The target is a C-type lysozyme inhibitor domain-containing protein from Rhodobacterales, possibly a single domain of it.

Target sequence: MCRLILTLIFLTTPLGATPVDGVYDGFDCTAPVSDQRVMIQGDQLIYYESSCRLTDPQTVEGWEGATLYWANCRGEGQDWRERTLLMTRMGGDLIVIGDGWAERYAPCLNQQQGAD

Starting nanobody binder, numbered sequentially along the chain: EVQLVESGGGLVQPGGSLRLSCAASGFPVSTYFMAWFRQAPGKEREGVSGINSGDGYTYYADSVKGRFTISSDNAKNTVYLQMNSLRPEDTAVYYCARPRHRYVIDLEPNNFRYWGKGTLVTVSS

All structures and binding effects here come from computation, not from measurement.

## Candidate 1

What do Arg102Tyr and Tyr114Arg do in the binder's CDR3 loop? Arg102 forms a salt bridge with target Glu103 and hydrogen-bonds to the Gly26 backbone, but lies near the like-charged target Arg104. Tyr114 hydrogen-bonds to target Asp35.

Result: Predicted affinity falls. The candidate has no reliable docked position, so contacts cannot show which edit is responsible.

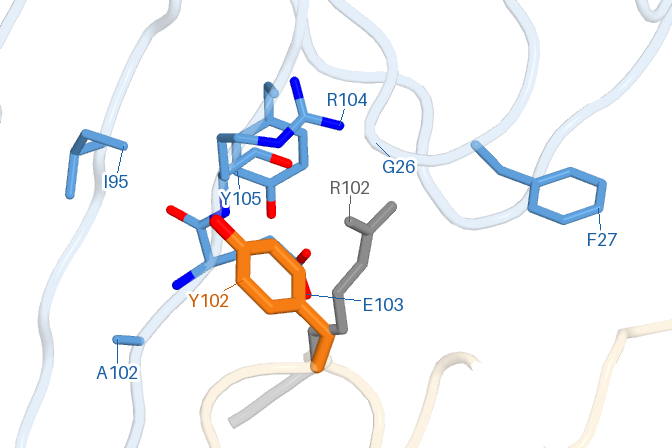
Arg102Tyr laid onto the earlier pose near target Gly26, Glu103 and Arg104, with the old side chain gray, the new one orange and target residues blue. These views use one predicted model apiece and draw its polar contacts as dashes; the text counts only contacts that most of the models share.

## Candidate 2

What if Arg102Tyr is paired with Ile105Phe? Binder Arg102 bridges to target Glu103, while Ile105, also in CDR3, rests against target Gly100 and shares a backbone hydrogen bond with it.

Result: Predicted affinity falls, and again the binding mode is uncertain. Both losing candidates contain Arg102Tyr, which makes it a suspect.

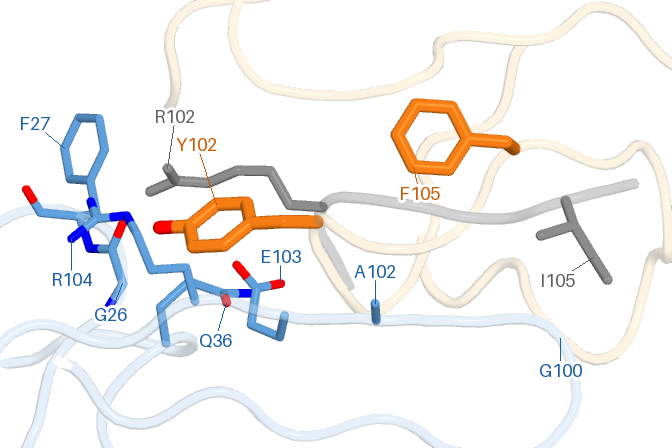
Arg102Tyr and Ile105Phe laid onto the earlier pose, near target Gly100, Ala102 and Glu103.

## Candidate 3

How does CDR3 take Arg98Thr, Tyr103Phe and Asn111Ser? Arg98 forms a salt bridge with target Asp35, Tyr103 pairs with and leans on target Ala102, and Asn111 only grazes target Asp99, Gly100 and Trp101.

Result: The trio lowers predicted affinity and leaves no dependable pose. Removing a positive charge beside an acid may matter, but the edits cannot be separated.

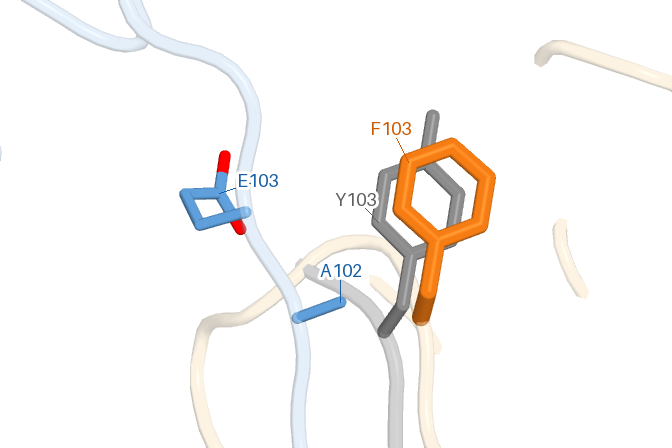
Tyr103Phe beside target Ala102 and Glu103.

## Candidate 4

What does Arg102Tyr do alone? The binder's arginine reaches target Gly26 and Glu103, close to target Arg104.

Result: Predicted affinity falls, with no trustworthy placement on the target. This edit is enough to hurt the starting design, perhaps because its pose depends on the salt bridge to Glu103.

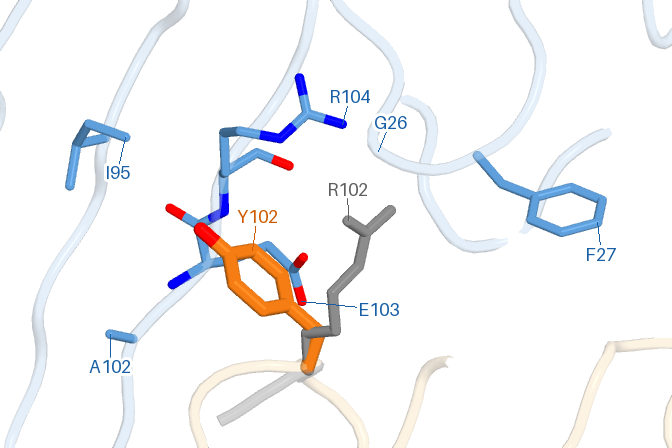
Arg102Tyr laid onto the earlier pose, near target Gly26, Phe27, Glu103 and Arg104.

## Candidate 5

How does Tyr114His fare? The binder's tyrosine hydrogen-bonds to target Asp35.

Result: Predicted affinity is about unchanged, and the starting design remains the running best. His114 makes no lasting target contact, so the tyrosine's bond seems to contribute little.

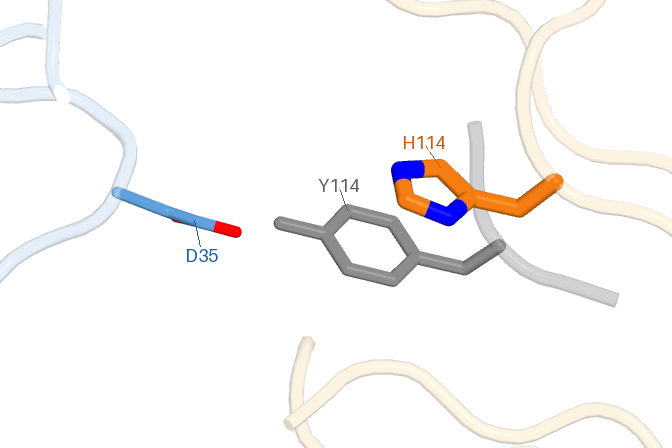
Tyr114His near target Asp35.

## Candidate 6

What follows from Tyr103His, Asp106Trp and Tyr114Arg in CDR3? Tyr103 lies against target Ala102, Asp106 has no stable contact, and Tyr114 bonds to target Asp35.

Result: Predicted affinity rises, and this becomes the running best. His103 keeps the backbone pairing with Ala102 and adds hydrogen bonding to target Glu103. Trp106 lies against target Asp99 and Gly100, hydrogen-bonding to both. Arg114 forms salt bridges with target Glu49 and Glu76. Dropping an acid and adding a base plausibly suits this acidic surface, though no edit can be credited alone.

The pose also shifts. Binder Tyr32 moves from target Gln36 to Asp35, Arg98 moves from Asp35 to Glu49, and Arg102 loses its salt bridge to Glu103.

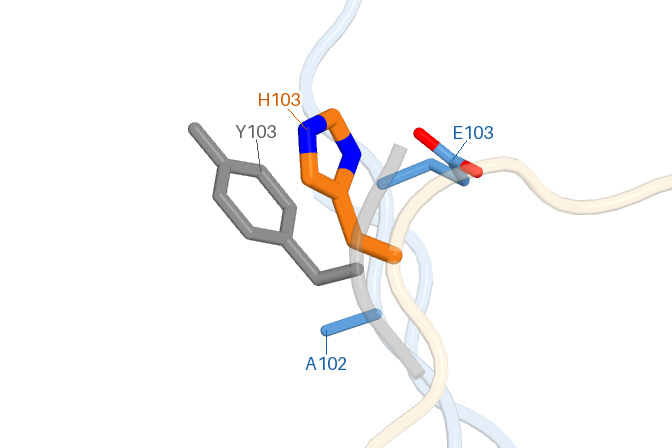
Tyr103His beside target Ala102 and Glu103.

## Candidate 7

What about Thr31Pro in CDR1, with Asn111Tyr and Arg113Ser in CDR3? Thr31 touches target Phe27, and Asn111 now hydrogen-bonds to the backbone of target Asp99. Arg113 bonds to target Gln78 and lies against Trp80.

Result: Predicted affinity falls sharply, and no convincing pose emerges. Each edit replaces a residue that touches the target, so any of them could contribute.

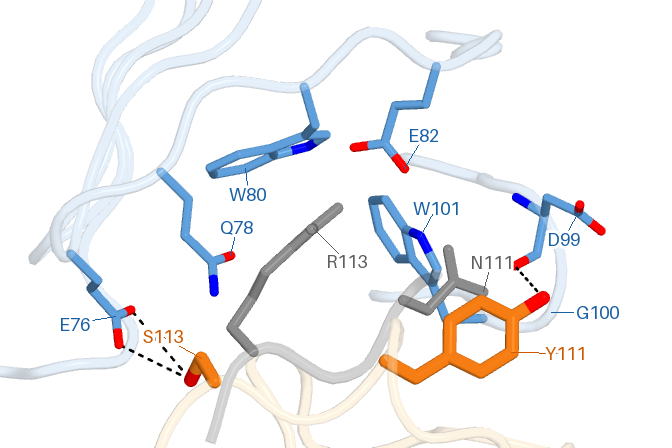
Asn111Tyr and Arg113Ser near target Gln78, Trp80, Asp99 and Trp101.

## Candidate 8

How do Tyr32His, Arg98Tyr and Asn111Ile compare with the running best? Tyr32, in CDR1, bonds to and presses against target Asp35. Arg98 bridges to target Glu49, and Asn111 bonds to the target's Asp99 backbone.

Result: Together they bring a fall in predicted affinity. His32 keeps the hydrogen bond without the packing, Tyr98 has no persistent contact, and Ile111 touches target Trp101 instead of bonding to Asp99. The lost polar contacts probably outweigh that nonpolar one.

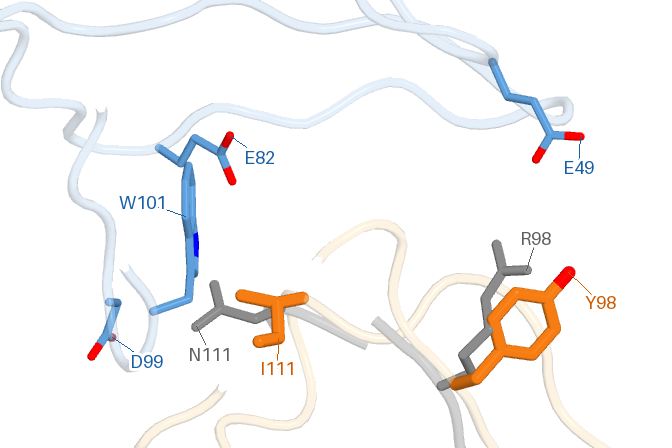
Asn111Ile and Arg98Tyr near target Glu49, Glu82, Asp99 and Trp101.

## Candidate 9

What does Asn111Ser do by itself? The binder's asparagine hydrogen-bonds to the backbone of target Asp99.

Result: Predicted affinity rises, and serine is carried forward in the new running best. Ser111 keeps the bond, while binder Glu108 gains contact with Asp99 and Arg113 with target Glu76. A smaller polar side chain may let the loop settle closer.

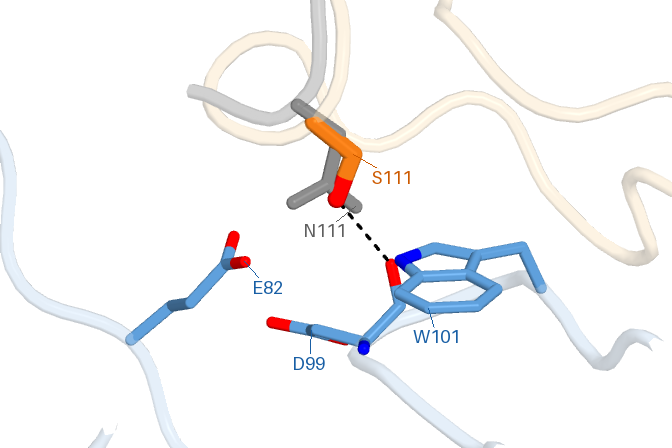
Asn111Ser near target Glu82, Asp99 and Trp101.

## Candidate 10

What happens with Ile105Phe alone? Binder Ile105 pairs with the backbone of target Gly100 and nestles against Gly100 and Trp101.

Result: Predicted affinity falls. Phe105 keeps those contacts and also reaches target Ala102, but binder Arg113 loses its backbone hydrogen bond to target Gln78. In this setting the larger ring may nudge the loop out of place.

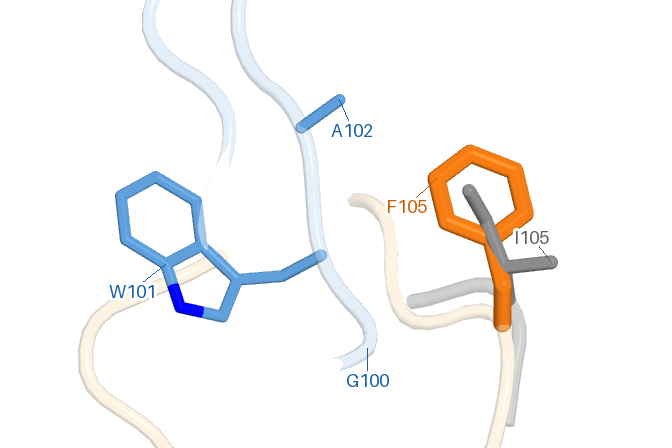
Ile105Phe beside target Gly100, Trp101 and Ala102.

## Candidate 11

And if Ser111Leu accompanies Ile105Phe? Binder Ser111 bonds to the target's Asp99 backbone, and Ile105 sits against target Gly100 and Trp101.

Result: The pair causes a large fall in predicted affinity. Phe105 again reaches Ala102, while Leu111 touches Gly100 but loses the hydrogen bond. Binder Trp106 also lets go of Asp99. The loss exceeds that from Ile105Phe alone, which points to the leucine.

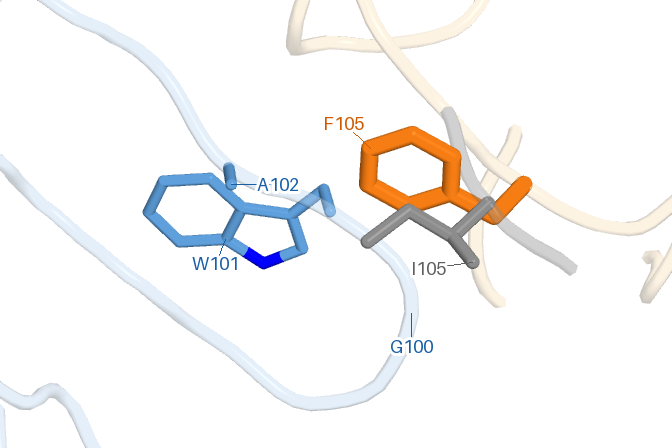
Ile105Phe with target Gly100, Trp101 and Ala102.

## Candidate 12

What do Arg102Tyr and Ile105Phe do on the current running best? Binder Arg102 now touches target Gln36 and makes a backbone hydrogen bond to Glu103. Ile105 lies against target Gly100 and Trp101.

Result: Predicted affinity rises, and both edits enter the running best. Tyr102 keeps the backbone bond and rests against target Phe27, while Phe105 retains only its backbone pairing with Gly100.

Since Ile105Phe alone loses on this background, adding tyrosine makes the difference, though the two may cooperate. The same pair hurts the starting design. Here the arginine's salt bridge is already gone, so an aromatic contact probably comes at little cost.

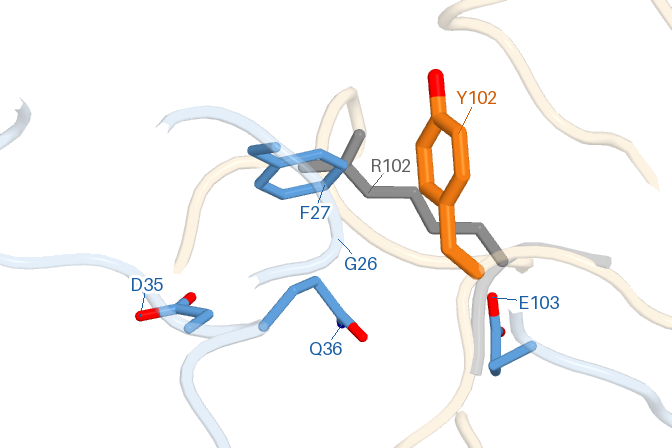
Arg102Tyr near target Phe27, Gln36 and Glu103.

## Candidate 13

How do Pro28Thr and Arg113Ser fare? Pro28, in CDR1, has no regular target contact. Arg113 lies along target Glu76 and Trp80 and hydrogen-bonds to Gln78.

Result: Predicted affinity falls. Thr28 stays clear of the target, and Ser113 merely brushes Glu49 and Gln78. Binder Arg100 shifts toward Gln78 and Trp80, giving up its salt bridge to target Glu82. Losing the long arginine is the likelier cause, although it is not tested alone.

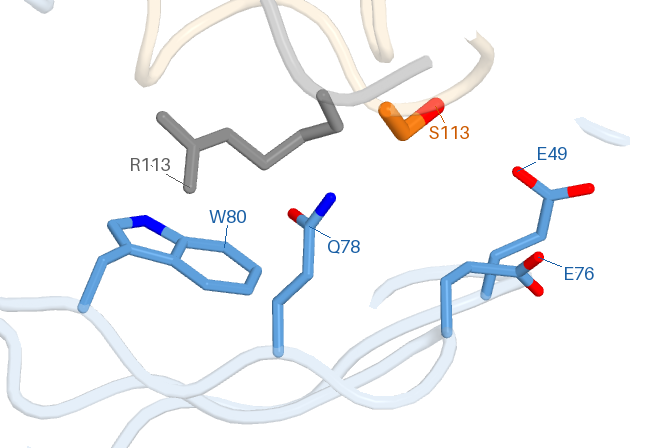
Arg113Ser near target Glu49, Glu76, Gln78 and Trp80.

## Candidate 14

What is the effect of Ser111Leu on its own? The binder's serine hydrogen-bonds to the backbone of target Asp99.

Result: Predicted affinity falls steeply. Leu111 touches target Gly100, but its side chain cannot hydrogen-bond. Binder His101 also loses its bond to target Trp101, and Tyr102 leaves Phe27. A bulky nonpolar group here seems to disturb much of the loop.

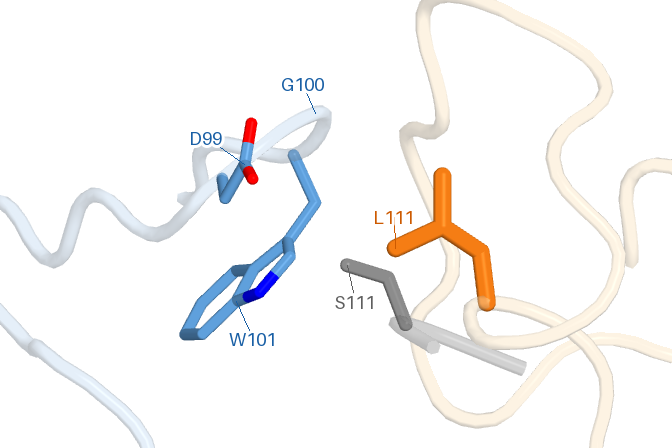
Ser111Leu beside target Asp99, Gly100 and Trp101.

## Candidate 15

What if Pro28Thr, Ser111Leu and Arg113Ser are combined? Binder Pro28 has no stable contact, Ser111 bonds to target Asp99, and Arg113 spans target Glu76, Gln78 and Trp80.

Result: There is a large fall in predicted affinity. Thr28 remains out of contact, Leu111 touches Gly100, and Ser113 hydrogen-bonds to Glu76. Binder Arg100 again loses target Glu82. The serine's new bond does not rescue the candidate, and the leucine alone could explain a loss this large.

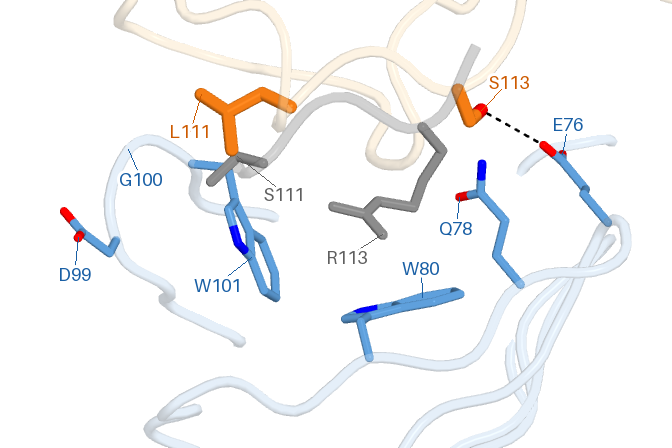
Arg113Ser and Ser111Leu near target Glu76, Gln78, Trp80 and Asp99.

## Candidate 16

How do Ser111Leu and Arg113Ser behave with Pro28 left in place? Binder Ser111 holds the target's Asp99 backbone, and Arg113 contacts target Glu76, Gln78 and Trp80.

Result: Predicted affinity again falls a long way, so the loss does not require Pro28Thr. Both new side chains only skim the target. Binder Arg100 loses its bridge to Glu82 and His101 its bond to Trp101, suggesting a wider loosening of CDR3.

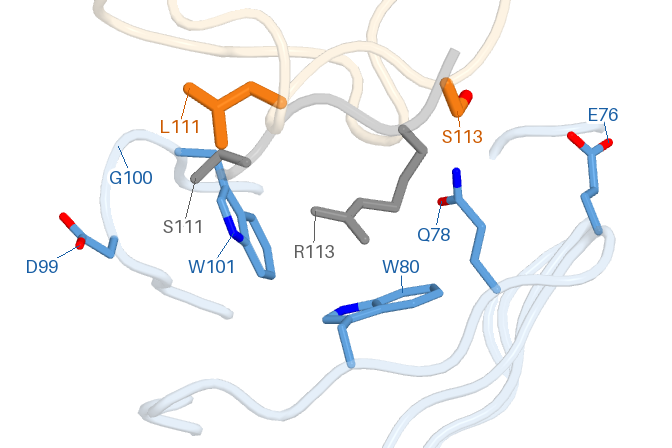
Arg113Ser and Ser111Leu with target Glu76, Gln78, Asp99 and Trp101.

## Candidate 17

What does Asn110Ser do? This CDR3 asparagine makes no consistent contact with the target.

Result: Predicted affinity holds roughly level, and the running best stays. Ser110 makes no lasting contact either, which probably explains the indifference.

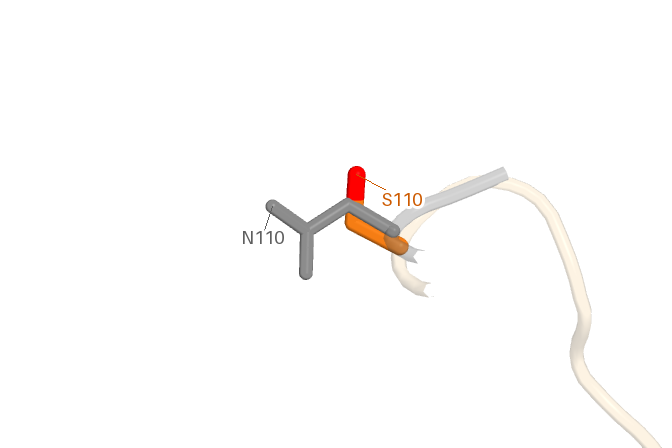
Asn110Ser, with no target residue close enough to be drawn.

## The overall best

Candidate 12 is the overall best, carrying Arg102Tyr, Tyr103His, Ile105Phe, Asp106Trp, Asn111Ser and Tyr114Arg. Its predicted affinity is far above the starting design's, and its interface is modelled with confidence.

Final sequence: EVQLVESGGGLVQPGGSLRLSCAASGFPVSTYFMAWFRQAPGKEREGVSGINSGDGYTYYADSVKGRFTISSDNAKNTVYLQMNSLRPEDTAVYYCARPRHYHVFWLEPNSFRRWGKGTLVTVSS

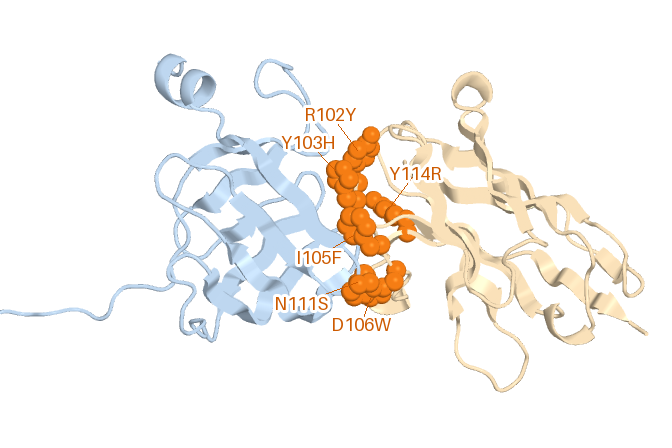
The whole final complex, with the target pale blue, the binder pale orange and side chains that differ from the start as orange spheres.

## What does this target want from a binder?

The predictions favor a CDR3 that follows the target from Asp99 to Glu103. Binder His103, Phe105 and Trp106 pair with its backbone, while His103 also bonds to Glu103, Trp106 covers Asp99 and Gly100, and His101 engages Trp101. Position 111 does best with a small hydrogen-bonding side chain, serine, against the Asp99 backbone.

They also favor long, positive side chains facing the target's acids: binder Arg98 and Arg114 at Glu49 and Glu76, Arg100 at Glu82, and Arg113 along Glu76, Gln78 and Trp80. Binder Tyr32 meets Asp35, and Tyr102 supplies an aromatic partner for Phe27. Several of these roles rest on contacts or grouped edits rather than isolated tests.

The predictions argue against bulky residues at binder position 111, especially leucine, and every candidate that replaces Arg98 or Arg113 loses. Context matters too: Tyr102 helps only after the pose has shifted and its predecessor's salt bridge is gone, and Phe105 loses without it.